# A nanobody against a Sulfitobacter Asp/Glu racemase

The target, an Asp/Glu racemase from Sulfitobacter: MASIICLHTARVHVATFAALFGEAGFAGTVDHVVRPGLLARARASGAGAVRADLDRTVDDMAGADAVLCTCSTLGPLIDDLARTDPRLVRIDRPMMTRAATLGGAALVVICLDSTRAATLDLLHDIAAQKDVDLRAEPLLCAEAWPLFEAGRTDDFARALAAKVRHKVAQRQDLRSVVLAQASMMGAQDHLADIGLPVLSSPPLAVDRAIAIARS

The starting nanobody: QVQLAESGGGLVQAGGSLRLSCAASGRTFRLAPMGWFRQAPGKERDFVAGIYLKDGDTYYADSVKGRFTITRDNYKNTLYLQMDSLKPEDTAVYYCKGIWTGGPGDPPIDVWGQGTLVTVSS

Co-folded model of the target and the binder:
């Protein structure tokens, strides 16, 4: 009965999120819509350039009970649209809430420098709202992003993990690692031995979308 | 309930070698990863070398690559730092560190040894 649409900017996420909804036991329908042009234009011309297109895309999804946008780059626009459309789920908000709850120093892994400010702003805003002492330390892994764009998702995950493992080995007093983009979830498999919580957005975002769809 | 104890520091001439040891005791199965840090007078504590215990992957600060080697003896629960081609700028107190990975719901914490002084004379 309940219906969810996943809005992706990369086709590789279709199988990933389909599996996550299956693992969560969601009995409703889940449809997948892939719009790579939204991300490409947002990176080339800024997020503002795609706002009207994103709004129209979401309007065409009027039959869905929840819409999960899996692209972190579009997150601030999704938050803005969500002010008047409560179906919308920003992929990274549940994850950032968990990171703020852990507090302390969080290593925030970012591949797209264009998302740095929005990513850190979300985490700092949540930490401030919760009155938690949190220090977000970005780790930019921009050199790995072409691997993801080429569909080499395992190579991408391994490259991210190698850089994270190096940084964790050299740091003191870290409380968590935050994989800021949904595309990074596969890196968790390579980070099981670092002694820190490693957070990714997709499972928590799926749970949130289901909760919205059932309400 | 994990303790780390360094040994092997001392005075050595430039170009010389030393081998530092870090003995881990107590519930060591919760330590991962481990490494060496150093603090020179008036400076912050800096990373030297690290090792991941499960797969043995190692990492080094740029300033020590090719001169220092980190290893671990699983039977003795001991971490080593072999320091070759020592320079006066390597003079520091060297600390052994591990991340204690507590149980579910417990945050990770760093566990430090007491430190061992290395002095490299010119």
């Amino acid at each position: 009965m309940a219906s969810i649409i996943c809005l992706h900017t990369a086709r590789v996420h279709v199988a990933t999120f389909a599996a996550l909804f299956g693992e969560a036991g969601f009995a409703g329908t889940v449809d997948h819509v892939v719009r790579p042009g939204l991300l490409a234009r947002a990176r080339a011309s800024g997020a503002g350039a795609v706002r009207a297109d994103l709004d129209r895309t979401v309007d065409d999804m009027a039959g869905a009970d929840a819409v999960l946008c899996t692209c972190s780059t579009l997150g601030p626009l999704i938050d803005d649209l969500a002010r008047t459309d409560p179906r919308l789920v920003r992929i990274d908000r549940p994850m950032m809430t968990r990171a703020a709850t852990l507090g302390g120093a969080a290593l925030v892994v970012i591949c797209l420098d264009s998302t740095r400010a929005a990513t850190l702003d979300l985490l700092h805003d949540i930490a401030a709202q919760k009155d938690v002492d949190l220090r977000a330390e970005p780790l930019l892994c921009a050199e790995a992003w072409p691997l993801f764009e080429a569909g080499r998702t395992d190579d991408f995950a391994r490259a991210l993990a190698a850089k994270v493992r190096h940084k964790v080995a050299q740091r003191q007093d870290l409380r968590s690692v935050v994989l800021a983009q949904a595309s990074m979830m596969g890196a968790q498999d390579h980070l099981a031995d670092i002694g820190l919580p490693v957070l990714s957005s997709p499972p928590l975002a799926v749970d949130r979308a289901i909760a919205i769809a059932r309400s | 309930q994990v303790q780390l104890a360094e040994s092997g520091g001392g005075l050595v001439q430039a170009g010389g070698s030393l081998r530092l040891s870090c003995a881990a005791s107590g519930r060591t199965f919760r330590l991962a990863p481990m490494g060496w840090f150093r603090q020179a007078p008036g400076k912050e504590r800096d990373f030297v070398a690290g090792i991941y215990l499960k797969d043995g992957d190692t990492y080094y600060a740029d300033s020590v690559k090719g001169r220092f080697t980190i290893t671990r003896d699983n039977y003795k629960n001991t971490l080593y730092l072999q320091m070759d081609s020592l320079k006066p700028e390597d003079t520091a107190v060297y600390y052994c560190k591990g991340i204690w990975t507590g149980g579910p719901g417990d945050p990770p914490i760093d566990v430090w040894g007491q430190g061992t002084l290395v002095t490299v004379s010119s």

The site comprised a target helix bearing Arg165, His166, Ala169 and Gln170, the loop after it, and a second loop from Asp193 to Pro197. The binder's CDR2 lay against the helix, framework residues met Ala169, Gln170 and Gln172, and CDR3 touched both loops. Numbering is sequential along each chain rather than by an antibody scheme, and any number above 122 belongs to the target.

All structures and effects on binding were computed, and none was measured. Each round altered the parent sequence, meaning the best design up to that point.

## The helix face and neighbouring loops

Round 1 introduced Y59V/D110E. The binder's Tyr59 had rested on target Arg165, His166 and Ala169, while Asp110 hydrogen-bonded to the backbone of Asp173. The predicted outcome for target engagement was a large loss. No reliable pose emerged, perhaps because valine was too short to cover the helix as the ring had.

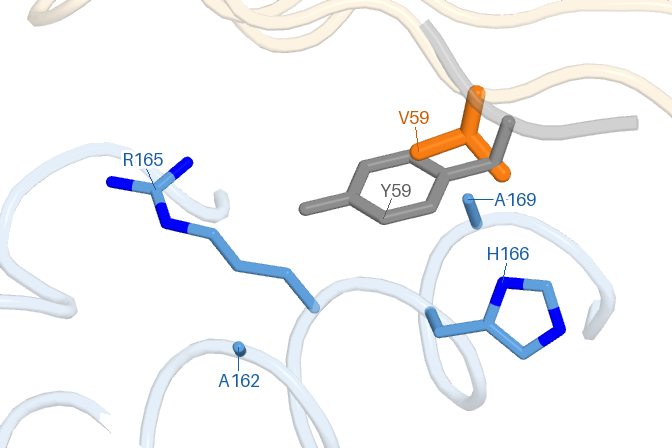
Y59V near target Arg165, His166 and Ala169, with the old side chain gray, the new one orange and target residues blue. These views use one predicted model apiece and draw its polar contacts as dashes; a bond that most other predictions lack is treated as absent in the text.

Round 2 tried Y52W/K54R. Tyr52 had hydrogen-bonded to the target's Arg165 backbone and touched Arg165, Ala169 and Ile194, and Lys54 lay against Asp193. Basically, the pair pushed predicted binding sharply downward. The binder could not be placed with confidence, and either larger side chain may have crowded the site.

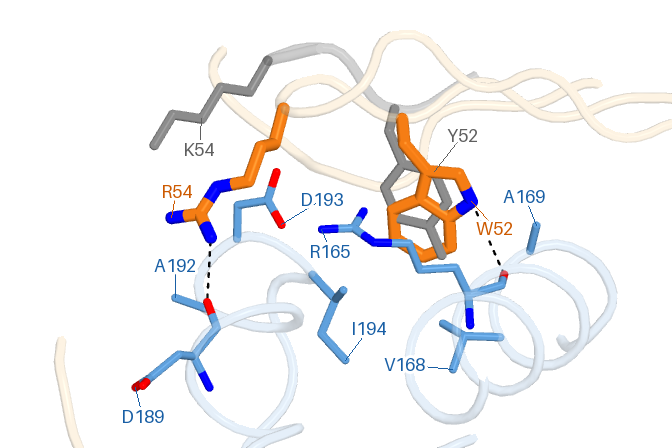
Y52W/K54R near target Arg165, Ala169, Asp193 and Ile194.

Round 3 replaced two prolines with P33D/P108S. Pro33 had contacted target Ile194, and Pro108 had met Arg175, Leu196 and Pro197. The variant's modelled affinity was far below the parent's. Its pose was uncertain, though a carboxylate would plausibly be a poor neighbour for the nonpolar Ile194.

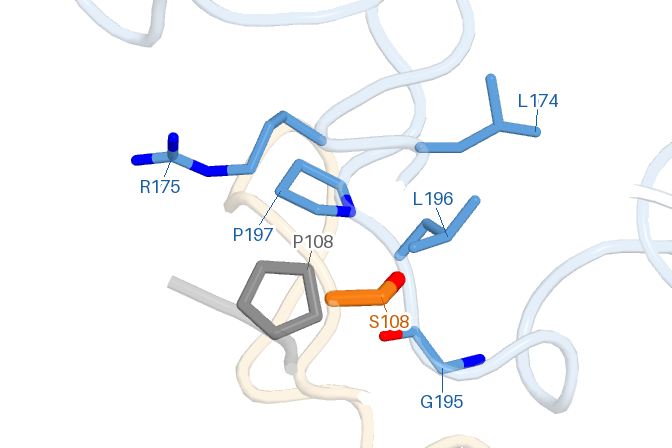
P108S, overlaid on the parent's pose, near target Arg175, Leu196 and Pro197.

Round 4 made P33Y/T101Q, altering the proline beside target Ile194 and a threonine resting on Gly195. The computed result was a heavy loss, with no dependable pose. Both replacements were larger, so crowding against the target loop was one possibility.

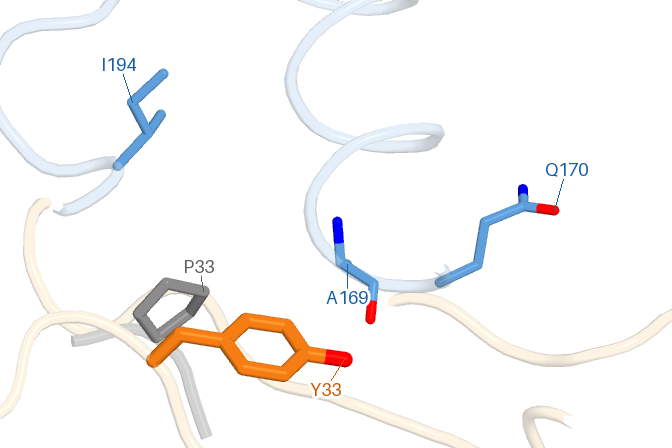
P33Y, overlaid on the parent's pose, near target Ala169, Gln170 and Ile194.

Round 5 combined P33R/D57E. Pro33 had touched target Ile194, and Asp57 formed a salt bridge with Arg165. Together they moved predicted binding upward, and the variant became the parent sequence. Arg33 lay against Val168 and Ile194 and hydrogen-bonded to both backbones, while Glu57 kept the salt bridge. Binder Lys97 gained a bond to the Gln172 backbone as Asp110 lost its bond to Asp173. Arginine's slender stem and hydrogen-donating tip probably suited this mix of nonpolar side chains and carbonyls, although Glu57 may have contributed too.

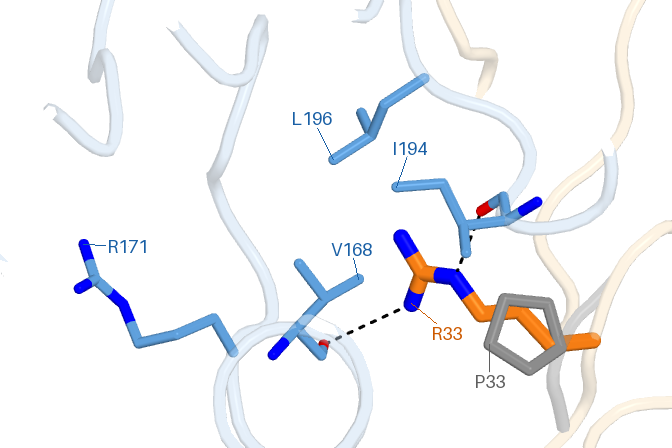
P33R near target Val168, Arg171, Ile194 and Leu196.

## The patch around target Ile194

Round 6 tested Y52F/I99A. Tyr52 had bonded to the target's Arg165 backbone and packed between Arg165, Ala169 and Ile194, while Ile99 touched Gly195. Predicted affinity was higher than the parent's, and both substitutions were kept. Phe52 gave up the hydrogen bond but added Val168 to its neighbours, and Ala99 made no lasting contact. Arg33 lost its bond to Val168, while binder Arg45 reached Gln172, Thr101 met Gly195 and Pro107 met target Leu102. The ring apparently mattered more than its hydroxyl, and the smaller alanine may have let CDR3 settle differently.

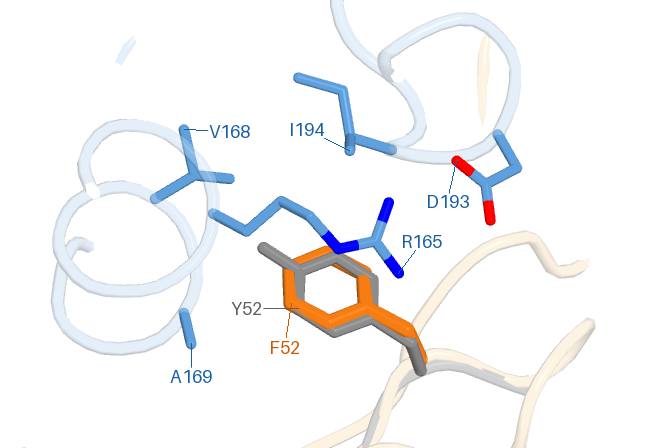
Y52F near target Arg165, Val168, Ala169 and Ile194.

Round 7 brought F52R/P107L. Phe52 had filled the space between the target helix and Ile194, and Pro107 touched target Leu102. The modelled outcome was a steep decline. No trustworthy pose remained, possibly because a positive charge now occupied a largely nonpolar patch beside Arg165.

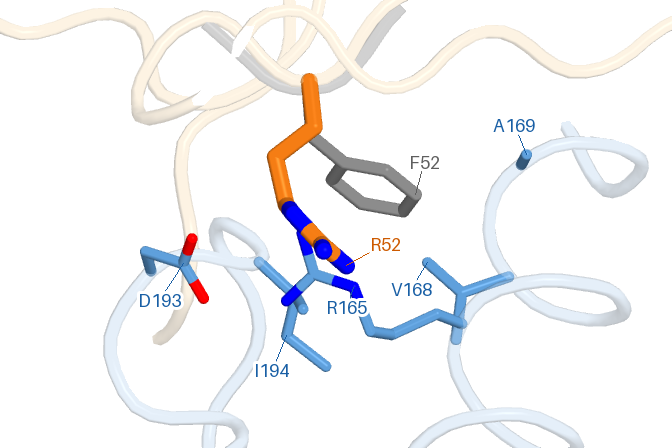
F52R, overlaid on the parent's pose, near target Arg165, Ala169 and Ile194.

Round 8 paired R33L/F52N. Arg33 had leaned on target Val168 and bonded to the Ile194 backbone, and Phe52 touched both residues. These changes drove predicted binding far down, leaving the placement unresolved. Leucine cannot make that side-chain bond and asparagine offers little nonpolar surface, so either could have been responsible.

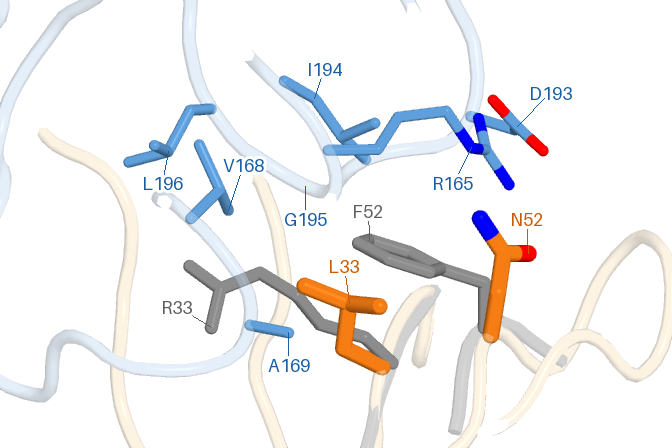
R33L/F52N, overlaid on the parent's pose, near target Val168, Ala169 and Ile194.

Round 9 turned to the periphery with A32T/D106L. Ala32 had only grazed target Asp193, Ile194 and Gly195, and Asp106 had brushed target Leu102 and Pro197. The variant's expected affinity was much lower than the parent's. Yet Thr32 gained hydrogen bonds to the Asp193 and Gly195 backbones, while Leu106 stayed marginal. Elsewhere, Phe52 lost Val168 and Lys97 lost its bond to Gln172. The contacts did not readily explain so large a drop, a reminder that extra hydrogen bonds guarantee nothing.

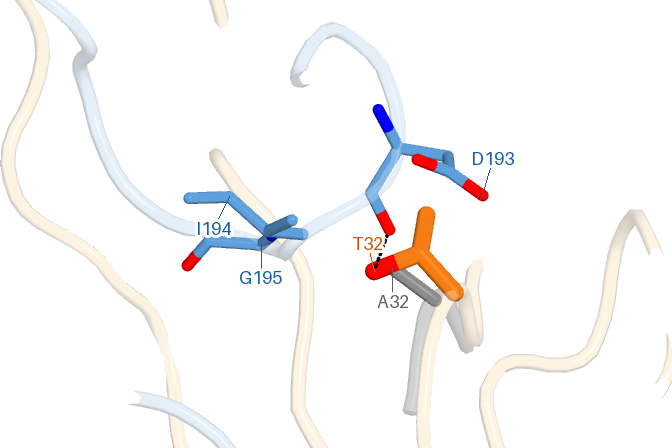
A32T near target Asp193, Ile194 and Gly195.

Round 10 applied R33A/F52Y, changing the arginine bonded to the target's Ile194 backbone and the ring lying on Arg165, Val168, Ala169 and Ile194. The predicted effect was a major loss, without a credible pose. Tyrosine had been accommodated in earlier parents, so suspicion fell more on the removal of Arg33.

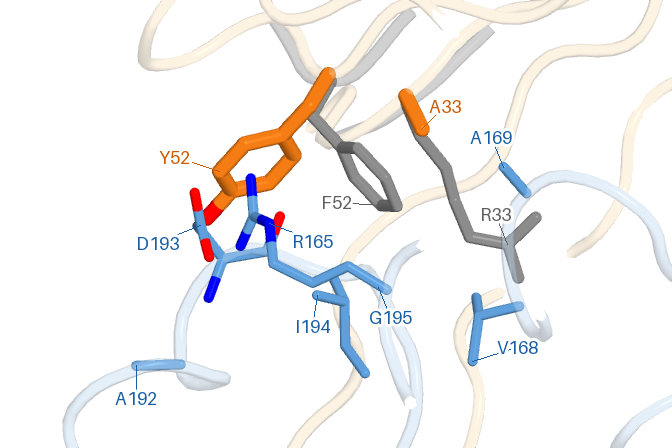
R33A/F52Y, overlaid on the parent's pose, near target Arg165, Val168 and Ile194.

Round 11 used F52N/Y59M. Both original rings had rested on target Arg165 and Ala169, with Tyr59 also reaching His166. The substitutions sent computed binding steeply downward. No convincing arrangement was found, consistent with the helix favoring broad aromatic faces.

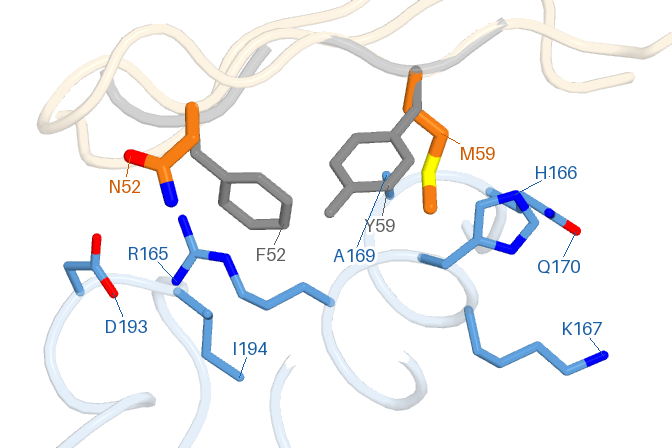
F52N/Y59M, overlaid on the parent's pose, near target Arg165, His166 and Ala169.

## CDR3 and the loop around target Gly195

Round 12 examined R33L/T101Y. Arg33 had contacted target Val168 and the Ile194 backbone, and Thr101 sat on Gly195. Modelled affinity fell well short of the parent's, and the pose was indeterminate. The lost arginine bond, a bulky ring against the target backbone, or both might account for this.

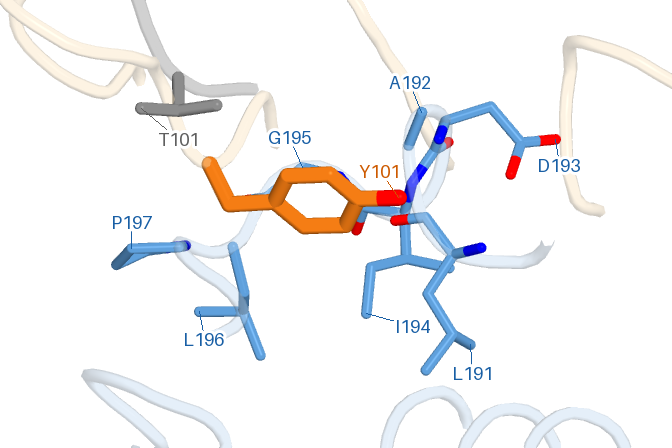
T101Y, overlaid on the parent's pose, near target Ile194, Gly195 and Leu196.

Round 13 introduced W100Y/P108A. Trp100 had only skimmed target Gly195, whereas Pro108 lay on Arg175, Leu196 and Pro197. The predicted outcome was an improvement, making this the new parent sequence. Tyr100 remained peripheral, but Ala108 kept the Leu196 contact and hydrogen-bonded through its own backbone to Arg175. Lys97 gained a bond to the Arg171 backbone, and Phe52 slipped away from Val168. Removing the proline ring may have freed the backbone to make its bond, though the two substitutions were not tested separately.

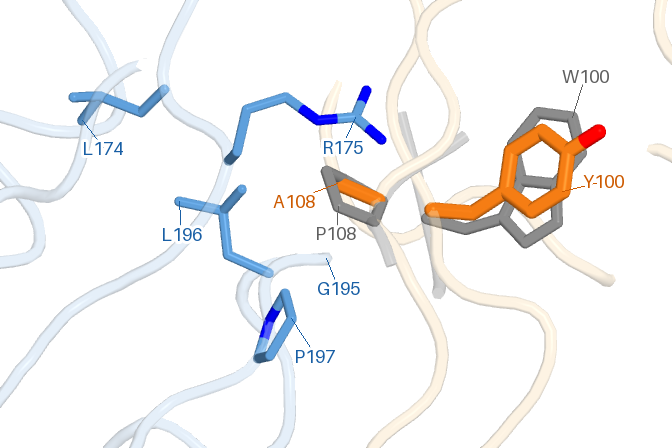
W100Y/P108A near target Arg175, Gly195, Leu196 and Pro197.

Round 14 tried T101V/G102D. Thr101 had rested on target Gly195 and Leu196, and the binder's Gly102 had no persistent partner. The pair nudged the loop's chemistry in two ways and lowered predicted binding. Val101 retained only Gly195, and Asp102 found no partner. Pro107 and Ala108 gained contacts, but framework Phe37 lost Arg171 and Arg45 lost Gln172. Losing a hydroxyl or glycine's flexibility may have shifted CDR3 at the framework's expense.

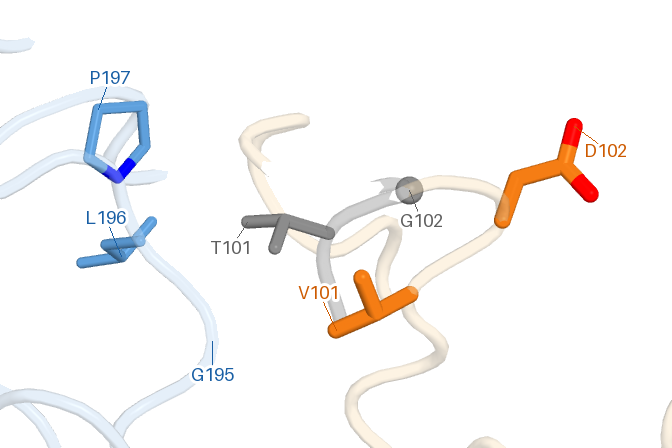
T101V/G102D near target Gly195, Leu196 and Pro197.

Round 15 combined E57D/T101V, changing the glutamate paired with target Arg165 and the threonine on Gly195 and Leu196. The variant's computed affinity was far lower than the parent's, with no secure pose. Val101 had allowed a pose in the previous round, hinting that the longer acid mattered here, although Asp57 had reached Arg165 in the starting design.

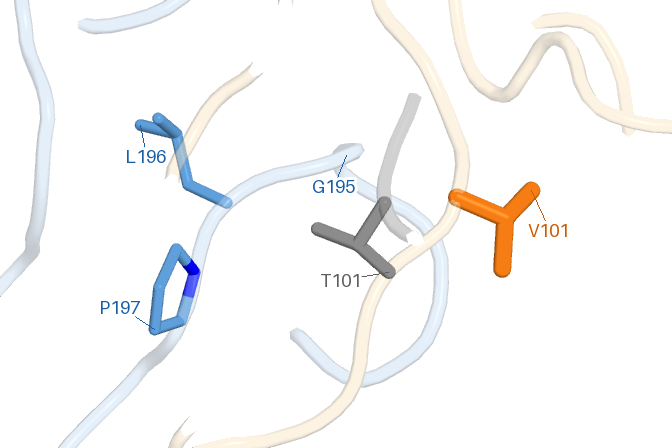
T101V, overlaid on the parent's pose, near target Gly195, Leu196 and Pro197.

Round 16 made K54Q/T101L. Lys54 had lain against target Asp193, and Thr101 against Gly195 and Leu196. The predicted result was a large loss, and the binder's position was again unclear. A positive charge may have been useful between target Asp193 and binder Asp55, or leucine may have fitted the loop poorly.

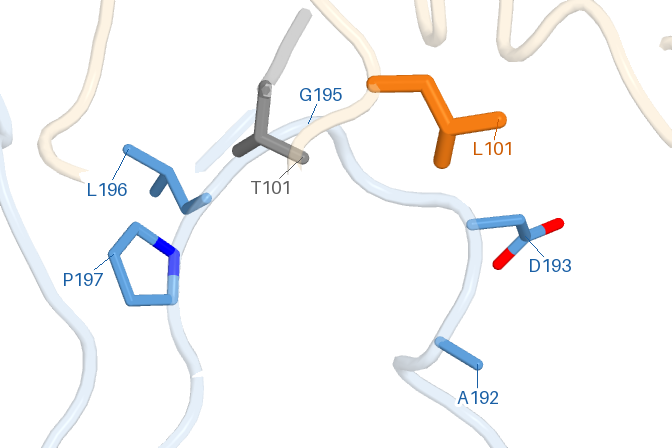
K54Q/T101L shown at position 101, overlaid on the parent's pose, near target Gly195, Leu196 and Pro197.

## The interface as a whole

The best design came from round 13 and carried P33R/Y52F/D57E/I99A/W100Y/P108A. Its interface was confidently modelled, and its predicted binding was far better than that of the starting nanobody.

Its sequence: QVQLAESGGGLVQAGGSLRLSCAASGRTFRLARMGWFRQAPGKERDFVAGIFLKDGETYYADSVKGRFTITRDNYKNTLYLQMDSLKPEDTAVYYCKGAYTGGPGDPAIDVWGQGTLVTVSS

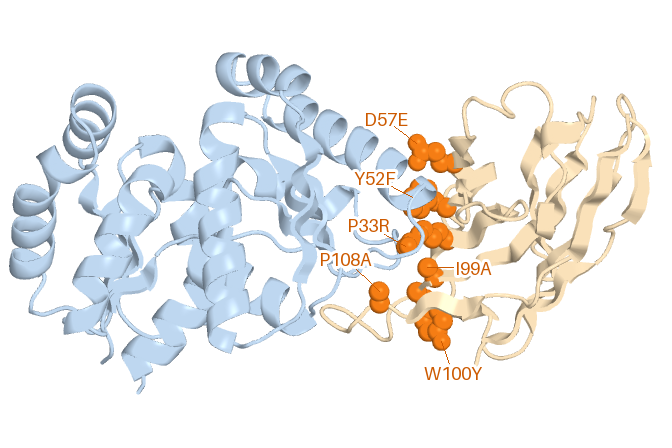
The final complex, with the target pale blue, the binder pale orange and side chains differing from the start as orange spheres.

Because substitutions always came in pairs, the preferences at single positions remained inferences. Along the target helix, the predictions favored aromatic cover from binder Phe52 and Tyr59, with Asp55 and Glu57 supplying negative charge to Arg165. They favored arginine at position 33 to reach Val168 and the Ile194 backbone, and retention of Lys54 beside Asp193. Binder Phe37, Arg45, Phe47, Lys97 and Trp112 held the target stretch from Ala169 to Gln172, though none was varied.

Around target Gly195 and Leu196, the predictions favored compact CDR3 residues: alanine at 99 and 108, and threonine at 101. They argued against giving up Arg33 or Tyr59, putting a charged, small polar or oversized residue at 52, replacing Thr101 with something larger or nonpolar, and adding peripheral hydrogen bonds at the cost of existing contacts.